Reshaping a minibinder for an ABM domain-containing protein

The target was an ABM domain-containing protein from a Marinimicrobia bacterium.

Target sequence: MALANTPKPPYYAVIFTSQHTGKEKEEYGRTSAKMVDLANKQPGFLGVDSVRDESGKGITSVYWKDKESIDAWRNHPKHKKVKKRGRAIWYENYFLRIAKVEKDYGKI

Starting binder: SDDLKGINLDNLTDEESERLGRRMIRRLEKGASLDDMMDIFMAMSQEQQLDAAEGMIVLYEAGKVKSREAKRFLREVLEYIMMQ

Here is the predicted structure of the unmutated complex.
């Protein structure tokens, strides 16, 4: 998966840290290029960075243009229900942080 | 070939979308291509995708998601949904 190439700040990051249960094989998976392509169709989506190590510890950062882009779909009742069930299946622990990115720099 | 290629996704009910999710898992259990099932999923609307994921979860909870490819598909689907 290529590194996200976000526009100039400000923008928002949803940072999901997790520990998979270990019951399923972690070597099966990285987020596919097709899933990134699908995410790119969402209004306000700016990109994603995601990694998971052999122990099942993972970090995913999703970048959004504004809070409205984050809140509208994430608060959809069916979306929340599916996310709750999915987390119960795969994750021993998880934590989610929503942050405003005010500055960035680097080499992409 | 897969009998789901070219499927008409217009006007599916919630139940039909859930059933389609289960059908995709069952095809993967029988050796269907993960890329082919992913293409179908990507063509579904966001609400259809949520319903399909619900159907897949039902099979997982029943212990019916067993092959490496079906487990990978379910995981990628759920991770995509969680990115949103």
């Amino acid at each position: 998966m290529a590194l996200a190439n976000t526009p100039k700040p400000p923008y928002y990051a949803v940072i999901f840290t997790s520990q998979h249960t270990g019951k399923e094989k972690e070597e099966y998976g990285r987020t596919s290029a097709k899933m990134v392509d699908l995410a790119n169709k969402q209004p306000g989506f700016l990109g994603v960075d995601s990694v998971r190590d052999e122990s099942g510890k993972g970090i995913t950062s999703v970048y959004w243009k504004d809070k409205e882009s984050i809140d509208a779909w994430r608060n959809h009742p069916k979306h929340k229900k599916v996310k709750k069930r999915g987390r119960a299946i795969w994750y021993e622990n998880y934590f989610l942080r929503i942050a405003k990115v005010e500055k960035d720099y680097g080499k992409i | 070939s897969d009998d789901l290629k070219g499927i008409n996704l217009d006007n599916l009910t919630d139940e039909e979308s859930e059933r389609l999710g289960r059908r995709m898992i069952r095809r993967l259990e029988k050796g269907a291509s993960l890329d082919d099932m992913m293409d179908i999923f990507m063509a579904m609307s966001q609400e259809q995708q949520l319903d399909a994921a619900e159907g897949m979860i039902v099979l997982y909870e029943a212990g019916k998601v067993k092959s490496r490819e079906a487990k990978r598909f379910l995981r990628e689907v759920l991770e995509y949904i969680m990115m949103q």

None of these binders was made or assayed, so every structure and binding effect is a prediction.

The first candidate carried Y80P, in the binder's fourth helix, where Tyr80 lay against the target's Met35, Leu38 and Ala39 and hydrogen-bonded to its Gln42. The change was predicted to stabilize the complex, and this became the running best. Pro80 met target Val36 and Asp37, while binder Met44 gained a backbone hydrogen bond to target Lys41. Removing the bulky ring may have let the binder settle differently.

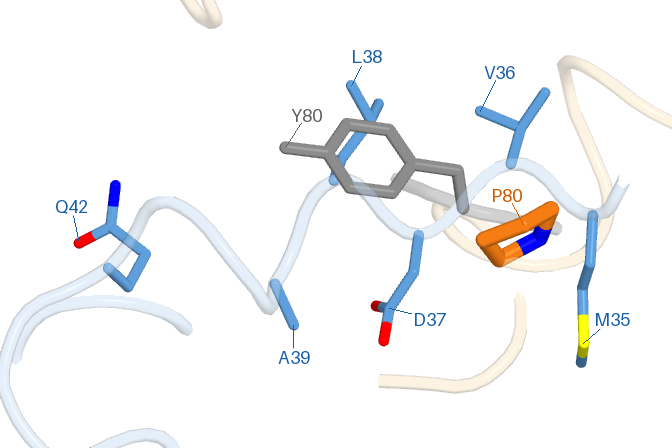
Y80P near target Met35, Val36, Asp37 and Leu38, with the old side chain gray, the new one orange and target residues blue. Here and below, any dashes link polar atoms that lie close in one sampled model; the text counts only contacts that most of the models share.

Next came L50R with R72M. Binder Leu50, in the third helix, touched target Trp73, Lys78 and His79, while binder Arg72 rested on target Glu27, near Arg30. The predicted loss was large, and the binder could not be placed reliably. Arginine may suit Leu50's partly aromatic surroundings poorly, but no contacts could confirm that.

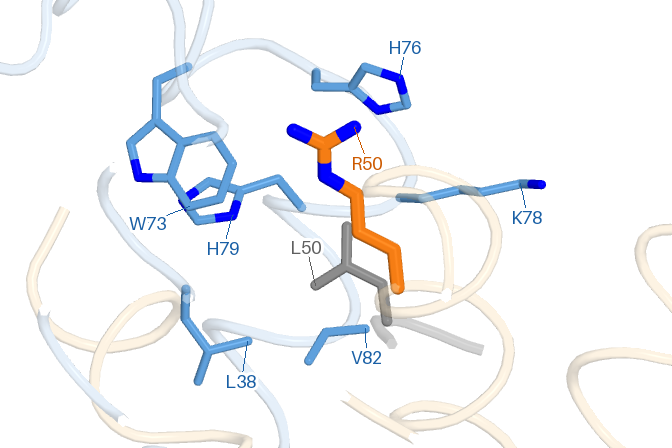
L50R among target Trp73, Lys78, His79 and Val82.

L78W enlarged a fourth-helix leucine that leaned on target Trp90. This candidate was predicted to bind more weakly. The tryptophan found no additional partner, and binder Lys71 lost its salt bridge to target Glu24, suggesting that the bulk disturbed nearby contacts.

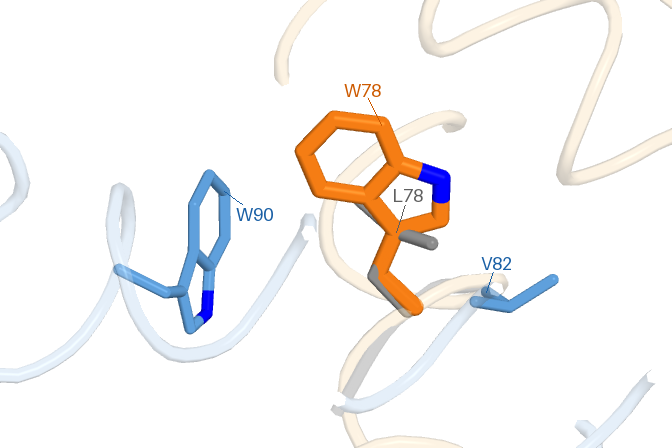
L78W beside target Val82 and Trp90.

F41S and E76K came together. Binder Phe41, in the second helix, touched target Val36, while binder Glu76 grazed target Ser32, Lys34 and Val36. The pair was predicted to diminish binding. Both new side chains made only glancing contact, and binder Glu54 lost its salt bridge to target Arg85. Either the lost hydrophobic ring or the reversed charge could have been responsible.

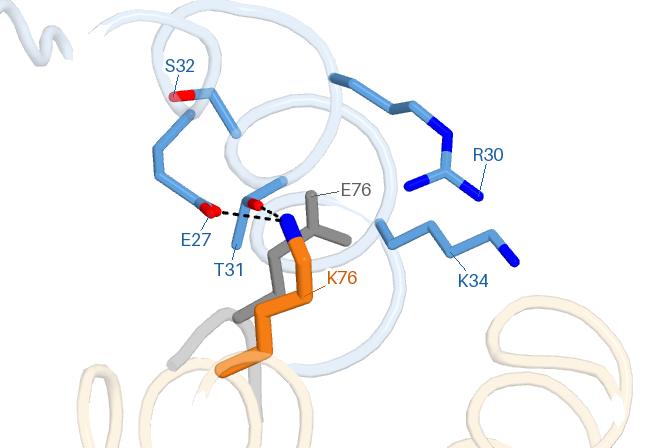
E76K near target Arg30, Ser32 and Lys34.

Another candidate combined E76R, at that same lightly engaged position, with M82F. Binder Met82 lay against target Gly86, Arg87, Trp90 and Tyr91. Binding was predicted to be much weaker. The phenylalanine kept those partners and added target Val82 and Lys83, while the arginine hardly engaged, and binder Tyr60 lost its hydrogen bond to target Glu24. Crowding by the ring, or positive charge near target Lys34, may have outweighed the added packing.

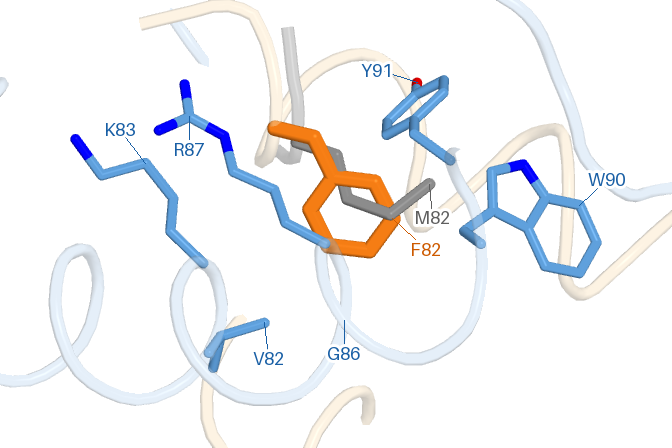
M82F among target Val82, Lys83, Arg87, Trp90 and Tyr91.

E61I replaced a third-helix glutamate that paired with target Arg85 and touched Ile89 on the same chain. Predicted binding was essentially unchanged, and the running best stood. The isoleucine kept only the Ile89 contact, so this salt bridge appeared dispensable.

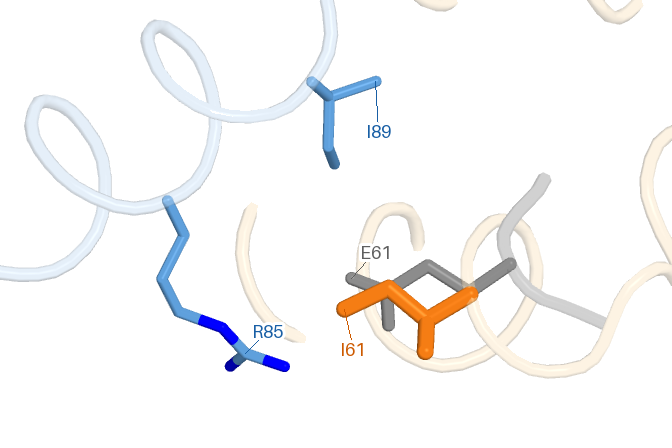
E61I beside target Arg85 and Ile89.

Then came E79Y with M82E. Binder Glu79 hydrogen-bonded to target His20 and paired with its Arg52, while binder Met82 sat by target Arg87 and Tyr91. Neither a gain nor a loss was predicted, and neither change was kept. The tyrosine met target Thr31 and Met35, and the new glutamate hydrogen-bonded to target Trp90 and the Arg87 backbone. The exchanged polar and nonpolar contacts may have balanced out.

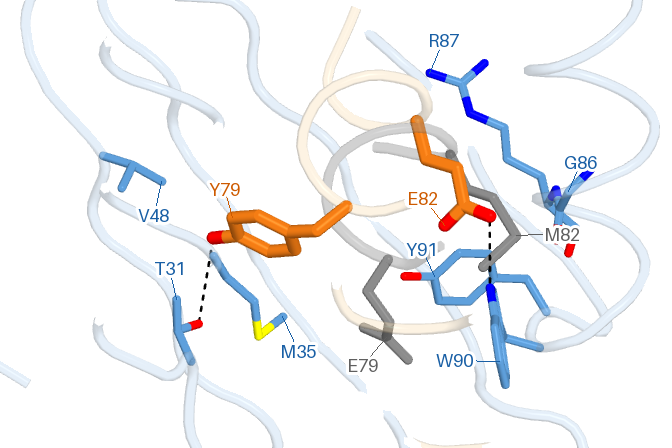
M82E and E79Y with target Thr31, Met35, Arg87 and Trp90.

F41Y and L50D altered the phenylalanine on target Val36 and the leucine against target Trp73, Lys78 and His79. Together they were predicted to destabilize the complex. The tyrosine moved to target Leu38, and the aspartate hydrogen-bonded to target His79. That bond may not have repaid the cost of burying a charge, a reading that also fitted L50R, although neither change was tested alone.

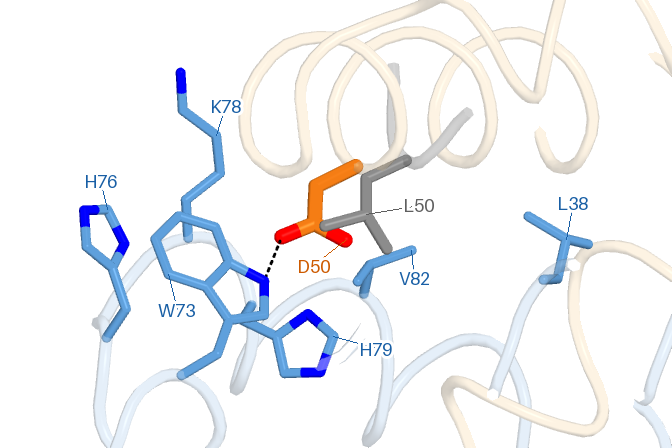
L50D among target Trp73, Lys78, His79 and Val82.

L74K put a charge in place of another fourth-helix leucine resting on target Trp90. The result was a predicted loss. Lys74 still reached that ring and formed a salt bridge with target Glu24, but binder Tyr60 lost its hydrogen bond to the same glutamate. The lysine may have competed for an occupied partner.

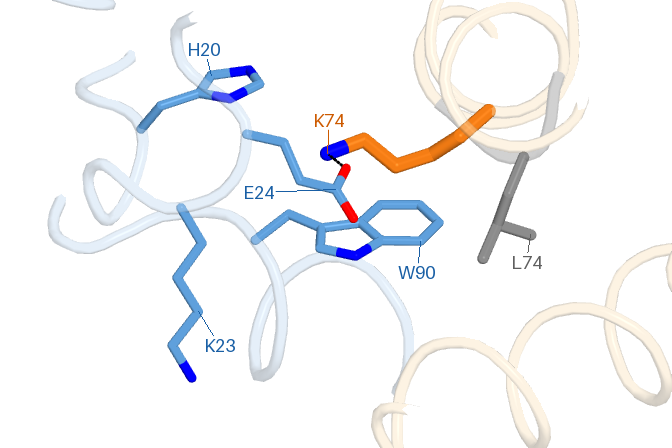
L74K near target Glu24 and Trp90.

M42E and E54R changed a methionine touching target Lys34 and a glutamate that formed salt bridges with target Lys81 and Arg85. They were predicted to diminish binding sharply, and no dependable bound arrangement emerged. Repulsion between the new arginine and those positive residues was a plausible cause, though M42E may have contributed.

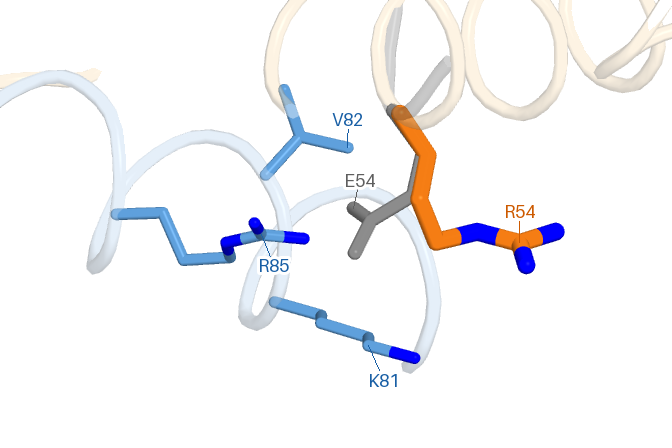
E54R laid onto the earlier design's pose, beside target Lys81, Val82 and Arg85.

V58I lengthened a third-helix valine that only brushed target Arg85. Predicted binding stayed about level, so valine remained. Isoleucine made the same faint contact, suggesting that extra hydrocarbon offered little to this charged neighbor.

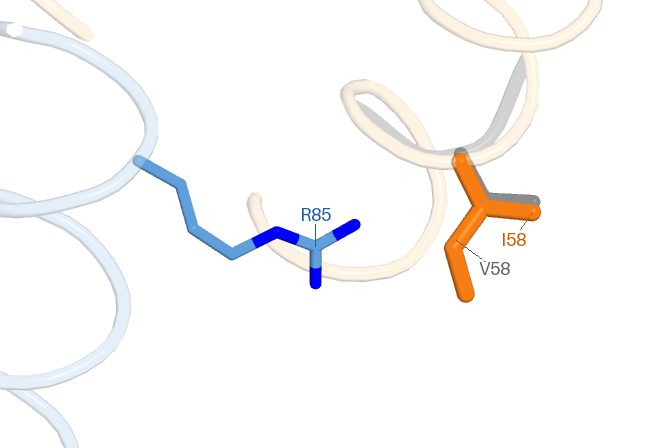
V58I beside target Arg85.

Q46P was paired with M83W. Binder Gln46, early in the third helix, touched target Lys41 and Trp73 and hydrogen-bonded to its Gln42 and His76. Binder Met83 touched target Phe16 and Thr60. This candidate was predicted to bind more tightly and became the running best. Pro46 kept only target Trp73, whereas Trp83 spread across target Thr31, Met35, Ala39, Phe45, Val48 and Val62. Filling that largely hydrophobic pocket probably helped, but the proline's share could not be separated.

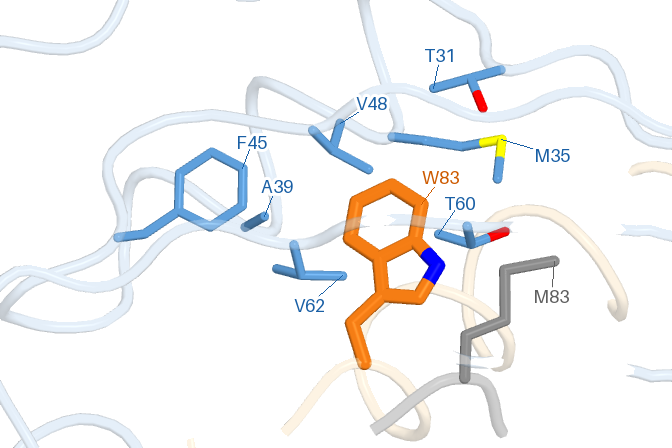
M83W among target Met35, Ala39, Phe45, Val48 and Val62.

On that background, D10A was combined with L78W. Binder Asp10 sat in a loop without a lasting target contact, and binder Leu78 still leaned on target Trp90. Little difference in binding was predicted, and both changes were dropped. Ala10 remained unengaged. Trp78 now reached target Val82 and Gly86 too, but binder Glu54 lost its salt bridge to target Lys81, perhaps cancelling any benefit.

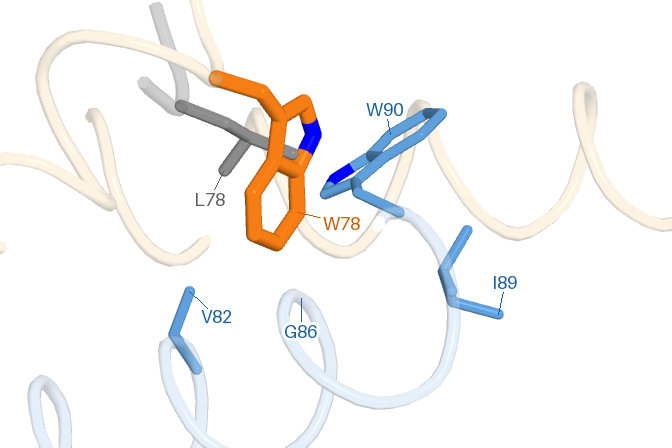
L78W near target Val82, Gly86 and Trp90.

L78W then appeared with V58D, replacing the leucine on target Trp90 and the valine that skimmed target Arg85. The pair was predicted to boost binding greatly, giving a new running best. Asp58 formed a salt bridge with that arginine. Trp78 hydrogen-bonded to the backbone of target Val82 and nestled among the target's Lys83, Gly86, Arg87, Trp90 and Tyr91. Since L78W had brought no predicted gain before, the aspartate probably mattered, either directly or by helping the ring to seat.

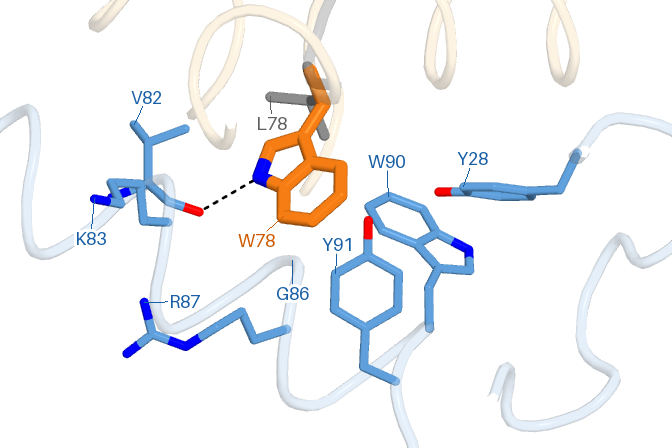
L78W among target Val82, Lys83, Gly86, Arg87, Trp90 and Tyr91.

M42V shortened a second-helix methionine that by now lay across target Asp37, Leu38 and Lys41. It was predicted to destabilize the complex. Valine preserved a backbone hydrogen bond to target Lys41 but packed only against Leu38, so methionine's reach seemed useful.

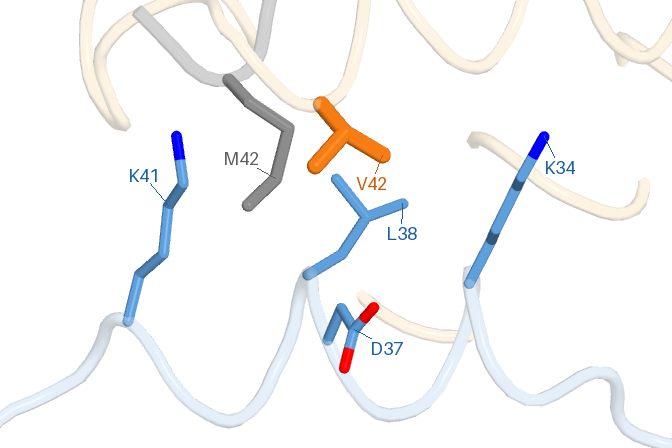
M42V near target Asp37, Leu38 and Lys41.

E47Y and Q84H changed two binder residues that touched target Trp73. The terminal Gln84 also hydrogen-bonded to it and contacted target Gln42. A large loss was predicted. Yet the tyrosine added target His76, and the histidine added target Trp64, Arg74 and His79. The hydrogen bond to Trp73 disappeared, as did binder Asp35's salt bridge to target Lys34, but the contacts did not clearly explain so steep a drop.

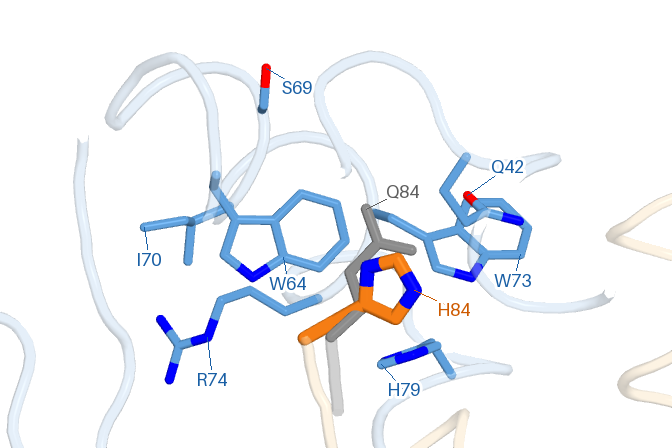
Q84H among target Gln42, Trp64, Trp73, Arg74 and His79.

R68E reversed the charge of a fourth-helix arginine lying against target Glu27. The candidate was predicted to bind more weakly. Glu68 ended up close to target Glu26, making repulsion from this acidic patch the likely reason.

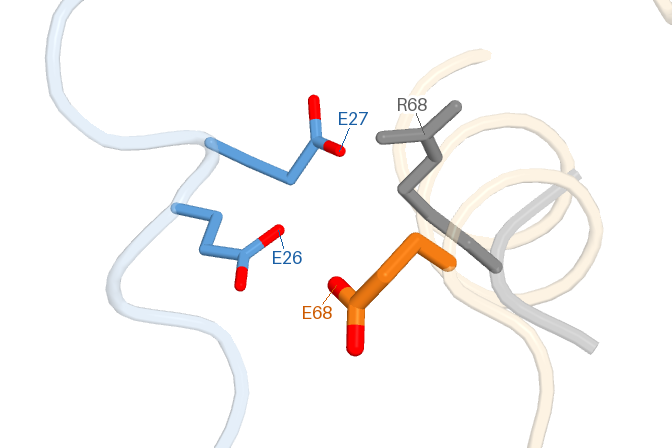
R68E beside target Glu26 and Glu27.

D58L and E79G replaced the aspartate paired with target Arg85 and a glutamate now resting on target Tyr28 and Met35. They were predicted to destabilize the complex severely. The leucine merely grazed Arg85, and the glycine scarcely reached Met35. The missing salt bridge, the lost packing and glycine's tendency to loosen helices could all have contributed.

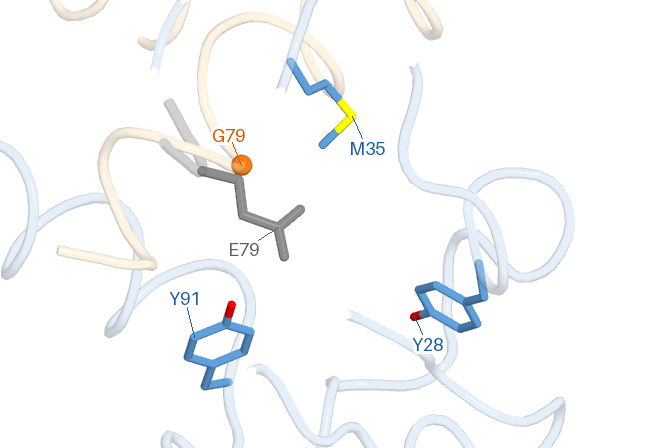
E79G near target Tyr28, Met35 and Tyr91.

The best design overall carried Q46P, V58D, L78W, Y80P and M83W. It was predicted to bind far more tightly than the starting binder, with a confidently modelled interface.

Final binder: SDDLKGINLDNLTDEESERLGRRMIRRLEKGASLDDMMDIFMAMSPEQQLDAAEGMIDLYEAGKVKSREAKRFLREVWEPIMWQ

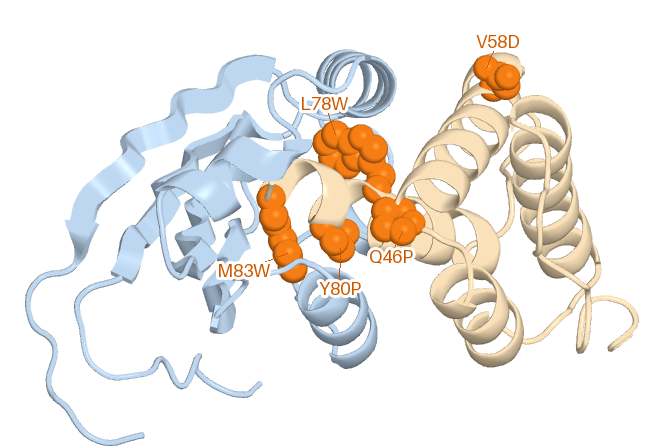
The final complex, with the target pale blue, the binder pale orange and side chains that differ from the start as orange spheres.

So what did this target want from a binder? The predictions favored large hydrophobic side chains on the fourth helix, with Trp83 in the pocket around target Met35, Val48 and Val62, and Trp78 between target Val82 and Trp90, though the latter paid off only alongside binder Asp58. They preferred compact proline to tyrosine at binder position 80 and long methionine to valine at 42. The favored design also kept Leu50, Leu74 and the hydrogen-bonding Gln84 against the target's tryptophans.

Around that core, the predictions favored complementary charge, with binder Glu54 and Asp58 facing the target's Lys81 and Arg85 patch, and binder Arg68 and Lys71 facing target Glu27 and Glu24. They argued against an acid at binder position 68 and lysine at 74. Less certainly, because the changes came in pairs, they also argued against charge at binder position 50, positive charge at 54 or 76, and glycine at 79.